Client: The target is a transglutaminase-like enzyme from Paenibacillus, and the sequence may cover only one domain of it. The binder is a 94-residue minibinder.
Target sequence: MNYYQQLITGESKEYVVPVFRWIDKMKILAITLTALQAYKKKGARHLLHRLQGISPIRKIRFDNATQSLLFARNICVFAQMIINYKNPQAICLERASVICTALRSMGLPAQVIIGRKASANSASDYDFHAWVELDGSPVNDFFSNKTHFMEIERLPS
Starting binder sequence: DDDEDEEELELFIKVFSDKDNIILMLYAFLEDTKNPTTIKILEKLIRIAENSDEKKMKENLSKEIKKILDDGDFDDEEFIEFLRLLYRILKRRQ

Predicted structure:
Amino acid sequence: MNYYQQLITGESKEYVVPVFRWIDKMKILAITLTALQAYKKKGARHLLHRLQGISPIRKIRFDNATQSLLFARNICVFAQMIINYKNPQAICLERASVICTALRSMGLPAQVIIGRKASANSASDYDFHAWVELDGSPVNDFFSNKTHFMEIERLPS
Amino acid sequence: DDDEDEEELELFIKVFSDKDNIILMLYAFLEDTKNPTTIKILEKLIRIAENSDEKKMKENLSKEIKKILDDGDFDDEEFIEFLRLLYRILKRRQ
């Protein structure tokens, strides 16, 4: 591809994301469904404790951090669709735990972040929130970054 | 690696032996694709799965998938590989 073609199309090597194969979608769906069931039966603590020991079922090489983040966000969109179908009322901790499980199963070293801020109803109480990051960048829940939740825990550490 | 492929297949068989999970997979893939031929095939498979009772769904789906694969008129190799894998999952006894 010549330089002129790159300008017209907007393509560059740095933005090429690995192909999201149909079999990868099946893997993510199976992993997500299994994690949802485990959350239902054993709760968030069980999933969070197992994050460190997940053996990835696929190894994907990325040229740079942007490429890996874009791929992680594609997985997140797909996993969120499955979560919303099975449990549309899932709280942020369930969503973060399940998404992080799926990402780590696909070889991405994602982490669940637990944050807090003072409750609007009482200065002595705290509101809690959970989300997923890859290399410090949010994978889901992009709008919560603007509400100043302070990180209190990162799993795995 | 053959060991990883077998573990992967066992995971798929475990999860996709459930009718609700197969239907969810087909709907999720339908929502995720824009290929008109793939859309038509997925809509047909969903219709078969929803209209089949639990005992006959695997047989009805596998018959239709075999027919689609035998026709061989696809331009999406990744979707063909998916259909072949789904056929294998459906033909396994549980």

Consultant: Structures and outcomes alike are computed from models of the target and binder together; none is measured.

Client: The first step is Phe12→Tyr/Asp32→Trp/Phe82→Ile, in helices 1, 2 and 5. What do these residues do in the starting reference?

Consultant: Binder Phe12 sits against target Met26, Lys27 and Ala30, Asp32 forms a salt bridge with Lys25, and Phe82 covers Trp22 and Met26. The trio is predicted to be severely damaging, so the reference stays. The model no longer settles on a reliable placement, so no new contacts can be read. Losing the negative charge opposite Lys25 may contribute, but the substitutions can't be separated.

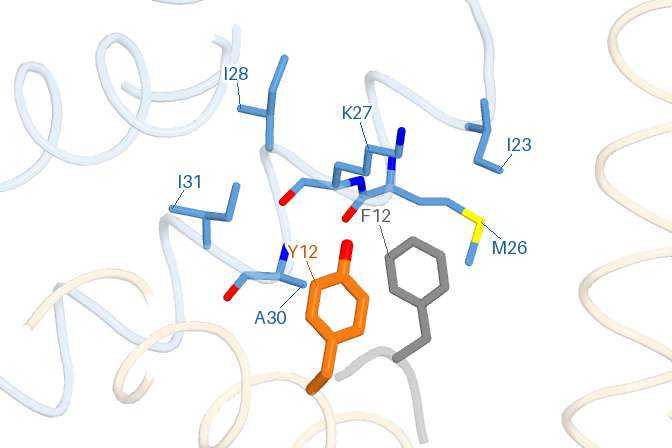
Phe12→Tyr, with the variant laid onto the earlier design's pose: old side chain gray, new one orange, and target Ile23, Met26, Lys27, Ile28, Ala30 and Ile31 blue. Each close-up shows one of several predicted models, with close polar atoms joined by dashes; the text follows the consensus of the predictions, so the two can differ.

Client: Next is Phe16→Leu/Phe29→Trp/Glu78→Trp. What is at stake?

Consultant: Phe16 on helix 1 touches target Met26, Leu29 and Ala30. Phe29 on helix 2 lies against Trp22, Lys25, Met26 and Phe78, and Glu78 on helix 5 rests on Arg21. A large predicted loss follows, and the reference is unchanged. Again the modelled placement is unreliable. One plausible factor is that Trp78 gives up a negative charge beside Arg21.

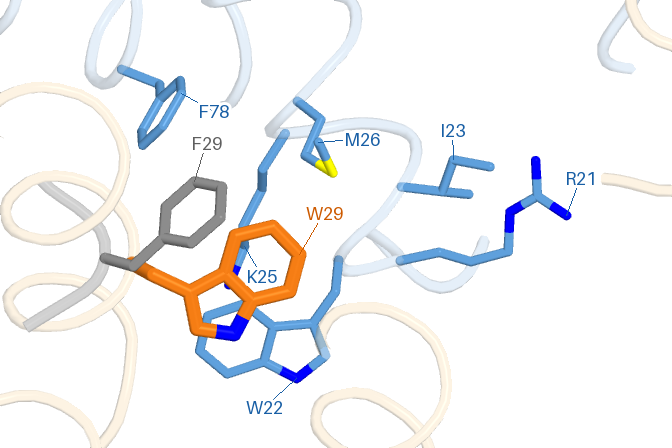
Phe29→Trp, with the variant laid onto the earlier design's pose, near target Arg21, Trp22, Ile23, Lys25, Met26 and Phe78.

Client: Then Leu24→Trp/Glu31→Lys/Ile89→Asn, two on helix 2 and one on helix 5?

Consultant: Leu24 packs against target Tyr85 and Lys86, while Glu31 only grazes Met81 and Ile89 only grazes Met26. This variant is expected to be a far weaker binder, and the reference holds. No dependable pose emerges, so the contacts offer no explanation. A polar Asn near Met26 is perhaps a poor match.

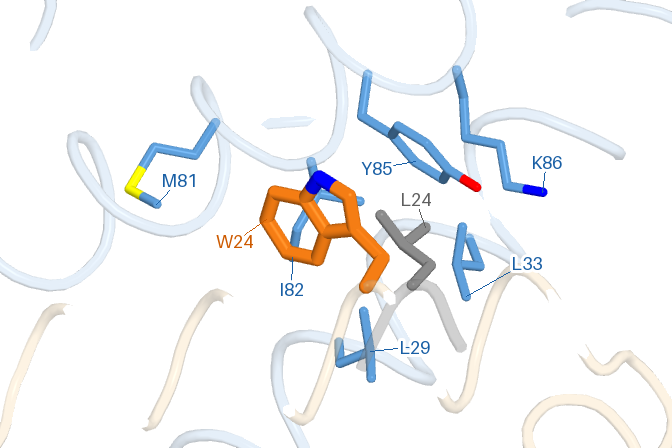
Leu24→Trp near target Leu29, Leu33, Met81, Ile82, Tyr85 and Lys86.

Client: What about Glu8→Ser/Asn21→Leu/Phe79→Ile?

Consultant: Glu8 on helix 1 makes a salt bridge with target Lys27, Asn21 on helix 2 touches Leu33, and Phe79 on helix 5 touches Trp22. Together the changes are predicted to be tolerated, with essentially no difference, and the reference is kept. Ser8 just brushes Lys27, Leu21 still meets Leu33, and Ile79 has no lasting contact. The pose shifts: Phe16 loses Met26, but Leu85 gains Trp22. Such exchanges may offset one another.

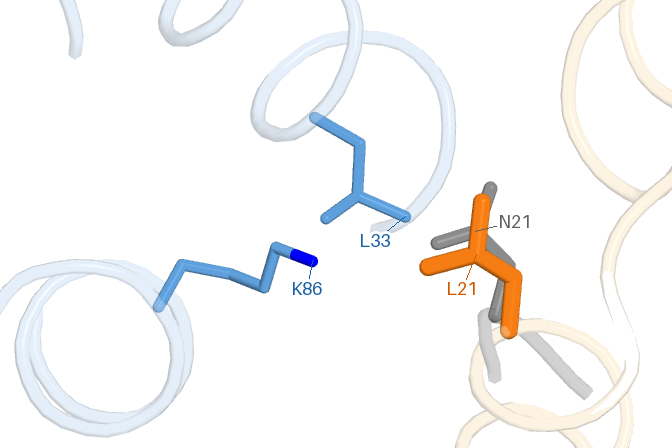
Asn21→Leu near target Leu33 and Lys86.

Client: Now a single substitution, Leu24→Thr, in the same reference?

Consultant: Leu24 packs on target Tyr85 and Lys86. The change is predicted to be advantageous, and the design carrying Thr24 becomes the reference. Thr24 keeps Tyr85 but not Lys86. Elsewhere, Phe29 gains Leu29 and Asp32 gains Phe78, while Thr33 loses Trp22. A smaller, more polar side chain probably suits this spot beside a tyrosine and a lysine.

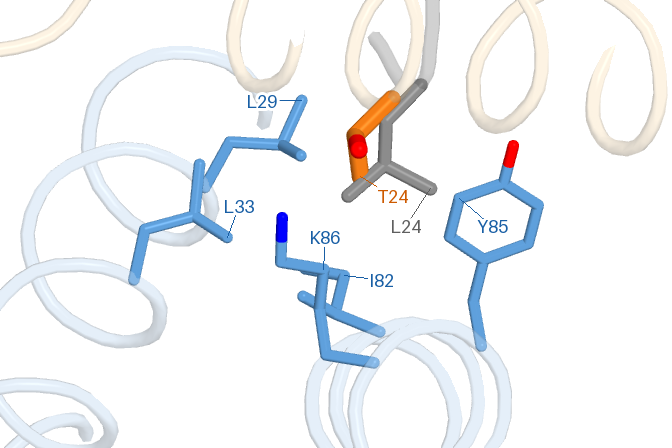
Leu24→Thr near target Leu29, Leu33, Ile82, Tyr85 and Lys86.

Client: With Thr24 in place, how does Phe29→Trp/Phe79→Trp/Leu85→Phe do?

Consultant: In this reference, Phe29 packs on target Trp22, Lys25, Met26 and Leu29, Phe79 on Trp22, and Leu85, also on helix 5, on Met26. The outcome is a large predicted loss, so the reference remains. The binder adopts a different pose in which none of the new side chains holds a lasting target contact. The added bulk may not fit the original arrangement, though no single change can be blamed.

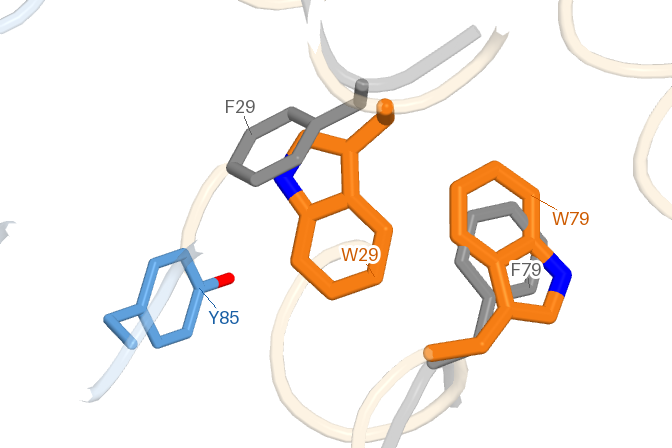
Phe29→Trp and Phe79→Trp, with the old binder laid onto the new pose, near target Tyr85.

Client: Consider Glu8→Val/Phe12→Ala/Asp76→Glu, the last in a loop.

Consultant: Glu8 pairs with target Lys27, Phe12 covers Ile23, Met26, Lys27 and Ala30, and Asp76 only skims Trp22. The variant is expected to be a weaker binder, and the reference stands. Val8 still touches Lys27 without the salt bridge, Ala12 loses its target contacts, and Glu76 gains a hydrogen bond to Trp22. The likely cost is lost charge pairing, lost nonpolar surface at position 12, or both.

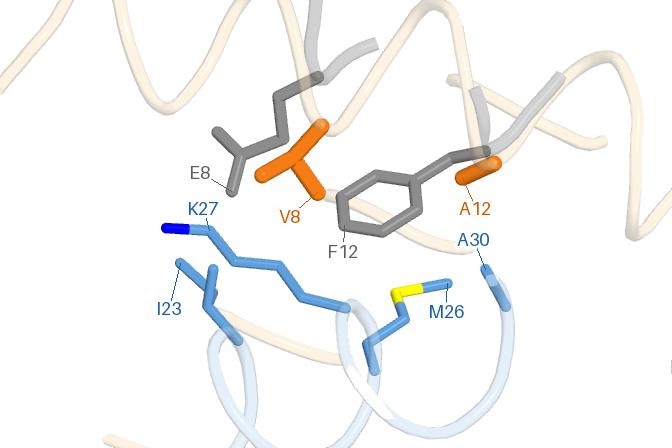
Phe12→Ala and Glu8→Val near target Ile23, Met26, Lys27 and Ala30.

Client: And Phe12→Asp/Phe16→Leu/Thr38→Leu, with position 38 on helix 3?

Consultant: Phe12 has the contacts just described, Phe16 lies on target Met26 and Ala30, and Thr38 on Trp22. This is predicted to be severely damaging, and the reference does not move. Asp12 hardly meets Lys27 and Ala30, Leu16 sits on Met26 and Leu29, and Leu38 has only a marginal touch on Trp22. A charged Asp is probably ill-suited to a largely nonpolar patch, even with Lys27 nearby.

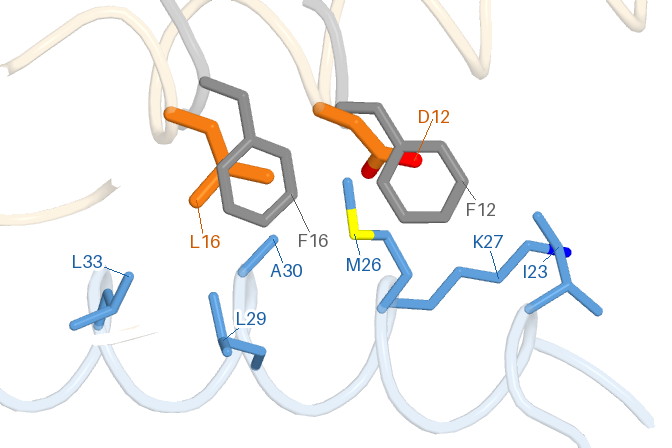
Phe16→Leu and Phe12→Asp near target Ile23, Met26, Lys27, Leu29, Ala30 and Leu33.

Client: Next, Asp32→Val/Asp76→Glu/Glu78→Leu?

Consultant: Asp32 packs on target Lys25 and Phe78 and forms a salt bridge with Lys25. Asp76 skims Trp22, and Glu78 touches Arg21 and Trp22, with a hydrogen bond to the backbone of Trp22. A plain predicted loss results, and the reference is retained. Val32 moves to Met81, Glu76 has no lasting contact, and Leu78 spreads over Trp22, Lys25, Met26 and Phe78. As the pose shifts, Phe29 loses Trp22 and Lys25. The new nonpolar contacts apparently don't repay the lost polar ones.

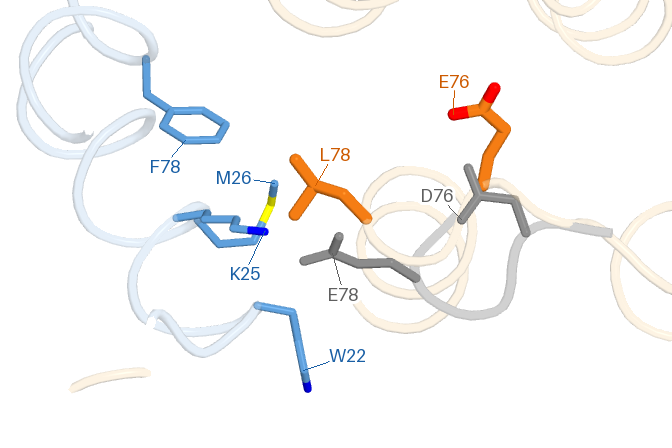
Glu78→Leu and Asp76→Glu, with the old binder laid onto the new pose, near target Trp22, Lys25, Met26 and Phe78.

Client: How about Phe12→Leu/Lys58→Phe/Leu86→Phe, in helices 1, 4 and 5?

Consultant: Phe12 covers target Ile23, Met26, Lys27 and Ala30; Lys58 and Leu86 have no lasting target contact. The set is predicted to be advantageous, and all three substitutions join Thr24 in the new reference. Leu12 keeps Met26 and Lys27, Phe58 still touches nothing on the target, and Phe86 reaches Met26. Leu12 stays nonpolar, which may be why it is acceptable, but the source of the gain is unresolved.

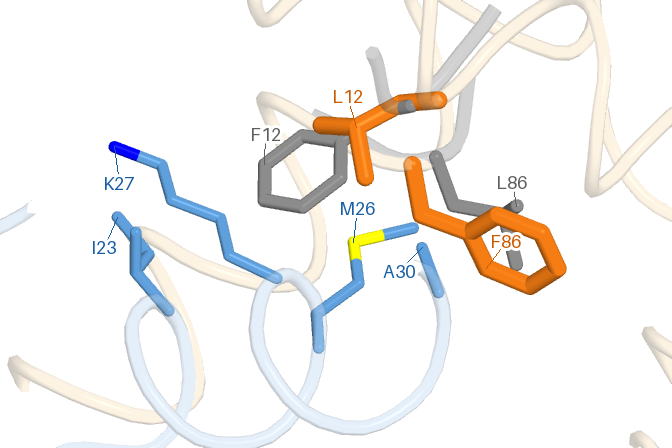
Phe12→Leu and Leu86→Phe near target Ile23, Met26, Lys27 and Ala30.

Client: On that reference, what of Thr24→Arg/Phe29→Leu/Glu31→Arg, all on helix 2?

Consultant: Thr24 packs on target Tyr85 and Lys86, Phe29 on Trp22, Lys25, Met26 and Phe78, and Glu31 on Met81. The variant is expected to be a much weaker binder, leaving the reference as it is. Arg24 keeps only Tyr85, Leu29 gives up Met26, and Arg31 stays on Met81. Placing positive charge near Lys86 is a likely handicap, though the three effects are not separated.

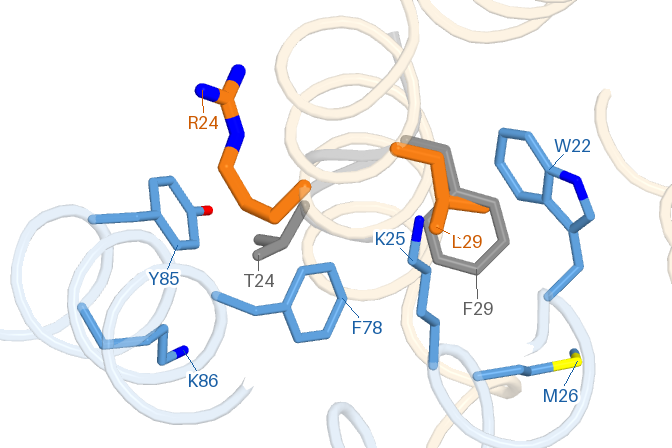
Phe29→Leu and Thr24→Arg near target Trp22, Lys25, Met26, Phe78, Tyr85 and Lys86.

Client: Does Glu7→Lys on helix 1 matter?

Consultant: Glu7 has no lasting contact with the target. Reversing its charge is predicted to be neutral, and the reference stays put. Lys7 makes no lasting contact either, although Asn21 loses a hydrogen bond to target Lys86. The position probably lies too far from the target to matter much.

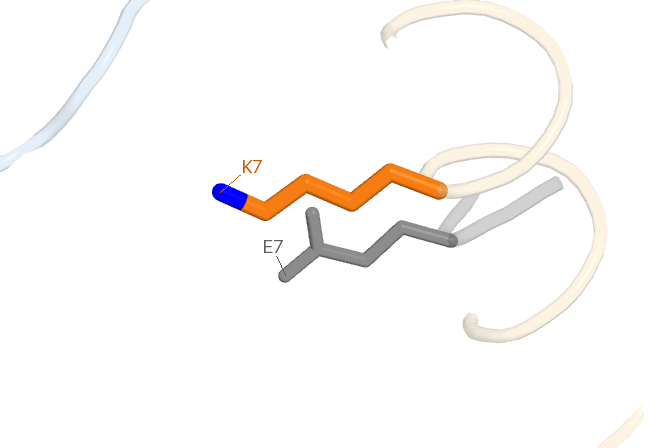
Glu7→Lys, with no target residue close enough to be drawn.

Client: And Phe82→Trp alone?

Consultant: Phe82 on helix 5 packs on target Trp22 and Met26. The swap is predicted to be tolerated, with no real change, so it is not carried forward. Trp82 keeps both contacts, and Thr38 gains Trp22. Asp76 loses its hydrogen bond to Trp22, and Phe86 loses Met26. One large aromatic seems able to stand in for the other here.

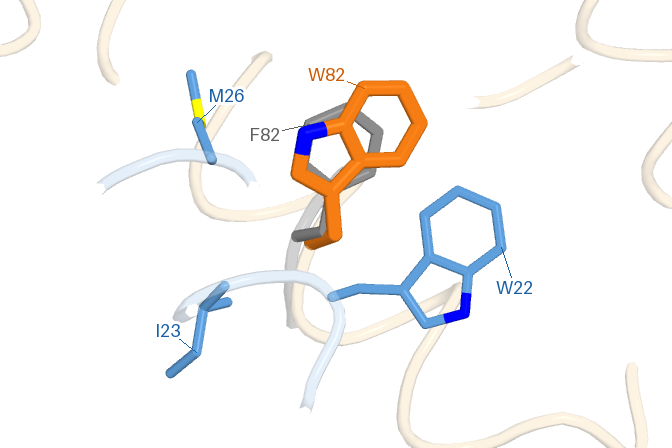
Phe82→Trp near target Trp22, Ile23 and Met26.

Client: Then Glu31→Asp/Asp32→Glu/Phe82→Leu, where both acids keep their charge?

Consultant: Glu31 rests on target Met81, Asp32 packs on and pairs with Lys25, and Phe82 covers Trp22 and Met26. A large loss is predicted, and the reference survives. With no trustworthy pose, the contacts cannot say why. Charge is conserved, so altered side-chain size is a more likely factor, including the loss of an aromatic at 82.

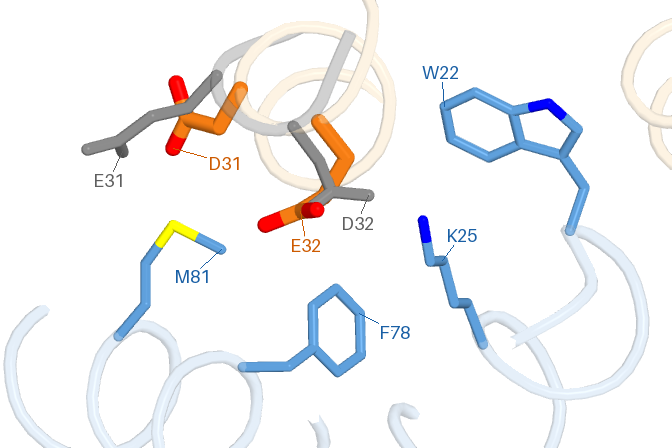
Asp32→Glu and Glu31→Asp, with the variant laid onto the earlier design's pose, near target Trp22, Lys25, Phe78 and Met81.

Client: What does Ala28→Ile/Glu43→Lys/Phe82→Trp do, in helices 2, 3 and 5?

Consultant: Ala28 only grazes target Leu29, Phe78 and Met81, Glu43 touches nothing lasting, and Phe82 packs on Trp22 and Met26. The combination is expected to be a stronger binder, and all three changes enter the reference. Ile28 now packs on Leu29, Phe78, Met81, Ile82 and Tyr85. Lys43 remains without contact, and Trp82 keeps its neighbours. Because Trp82 alone is neutral, the larger nonpolar side chain at 28 is the likeliest source, though a role for Lys43 isn't excluded.

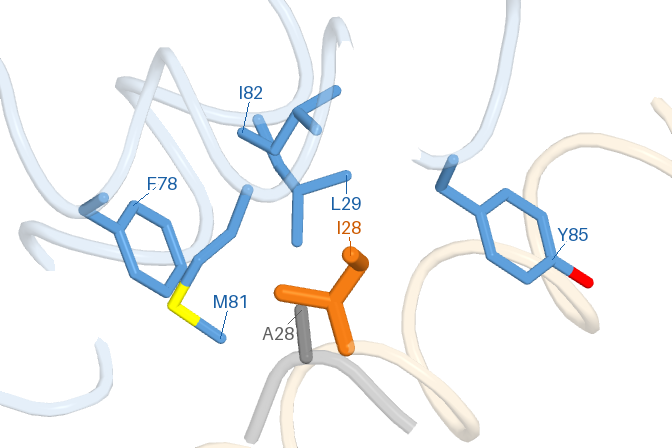
Ala28→Ile near target Leu29, Phe78, Met81, Ile82 and Tyr85.

Client: And Leu12→Val/Val15→Gly/Ile80→Lys on this reference?

Consultant: Leu12 packs on target Met26 and Lys27, Val15 on Ala30, and Ile80 on helix 5 has no lasting contact. The trio is predicted to be damaging, and the reference is not replaced. Val12 keeps both contacts, Gly15 hardly meets Ala30, and Lys80 still touches nothing lasting. Glycine's missing side chain may account for part of the loss.

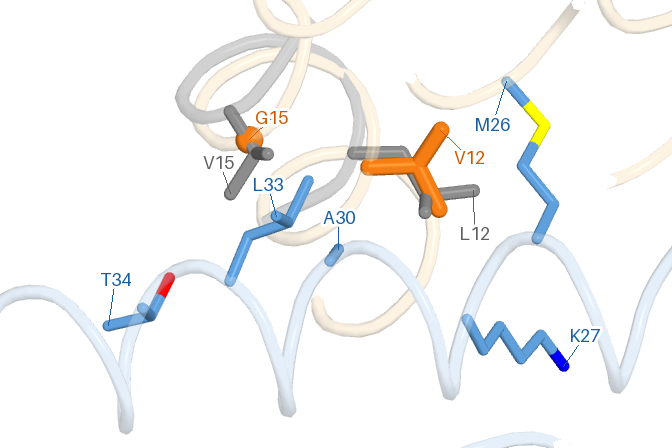
Leu12→Val and Val15→Gly near target Met26, Lys27, Ala30, Leu33 and Thr34.

Client: Which design is best overall?

Consultant: The reference just used. It combines Leu24→Thr, Phe12→Leu/Lys58→Phe/Leu86→Phe and Ala28→Ile/Glu43→Lys/Phe82→Trp, and is expected to be a far stronger binder than the start.
Best design sequence: DDDEDEEELELLIKVFSDKDNIITMLYIFLEDTKNPTTIKILKKLIRIAENSDEKKMFENLSKEIKKILDDGDFDDEEFIEWLRLFYRILKRRQ

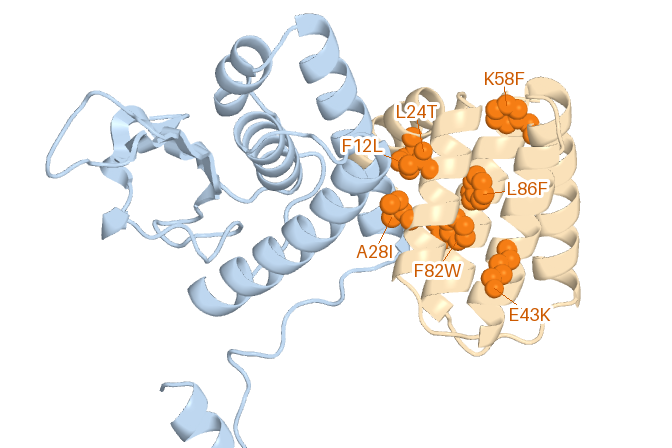
The whole final complex, target pale blue and binder pale orange, with the side chains that differ from the start as orange spheres.

Client: So what does this target want from a binder?

Consultant: The predictions favor nonpolar side chains on helix 1, where Leu11, Leu12, Val15 and Phe16 meet target Met26, Lys27 and Ala30. At 12, Leu appears in a winning set; Tyr, Ala, Asp and Val appear only in losing ones. On helix 2, they favor Ile28 against the patch from Leu29 to Tyr85, and Phe29 against Trp22, Lys25, Met26 and Phe78. Trp or Leu at 29 occurs only in losing sets.

Small, polar Thr24 beside Tyr85 has the clearest support, since it is tested alone. At 82, Phe and Trp perform alike, while Ile and Leu occur only in losing sets. Acids suit the basic residues: Asp32 pairs with Lys25, Glu8 with Lys27, and Glu78 sits by Arg21. Glu8 may be less critical, as Ser is tolerated there within a set.

What to avoid, with the caution that grouped changes demand, is charge within the nonpolar patch, extra positive charge near Lys86, and replacement of Asp32, even by Glu.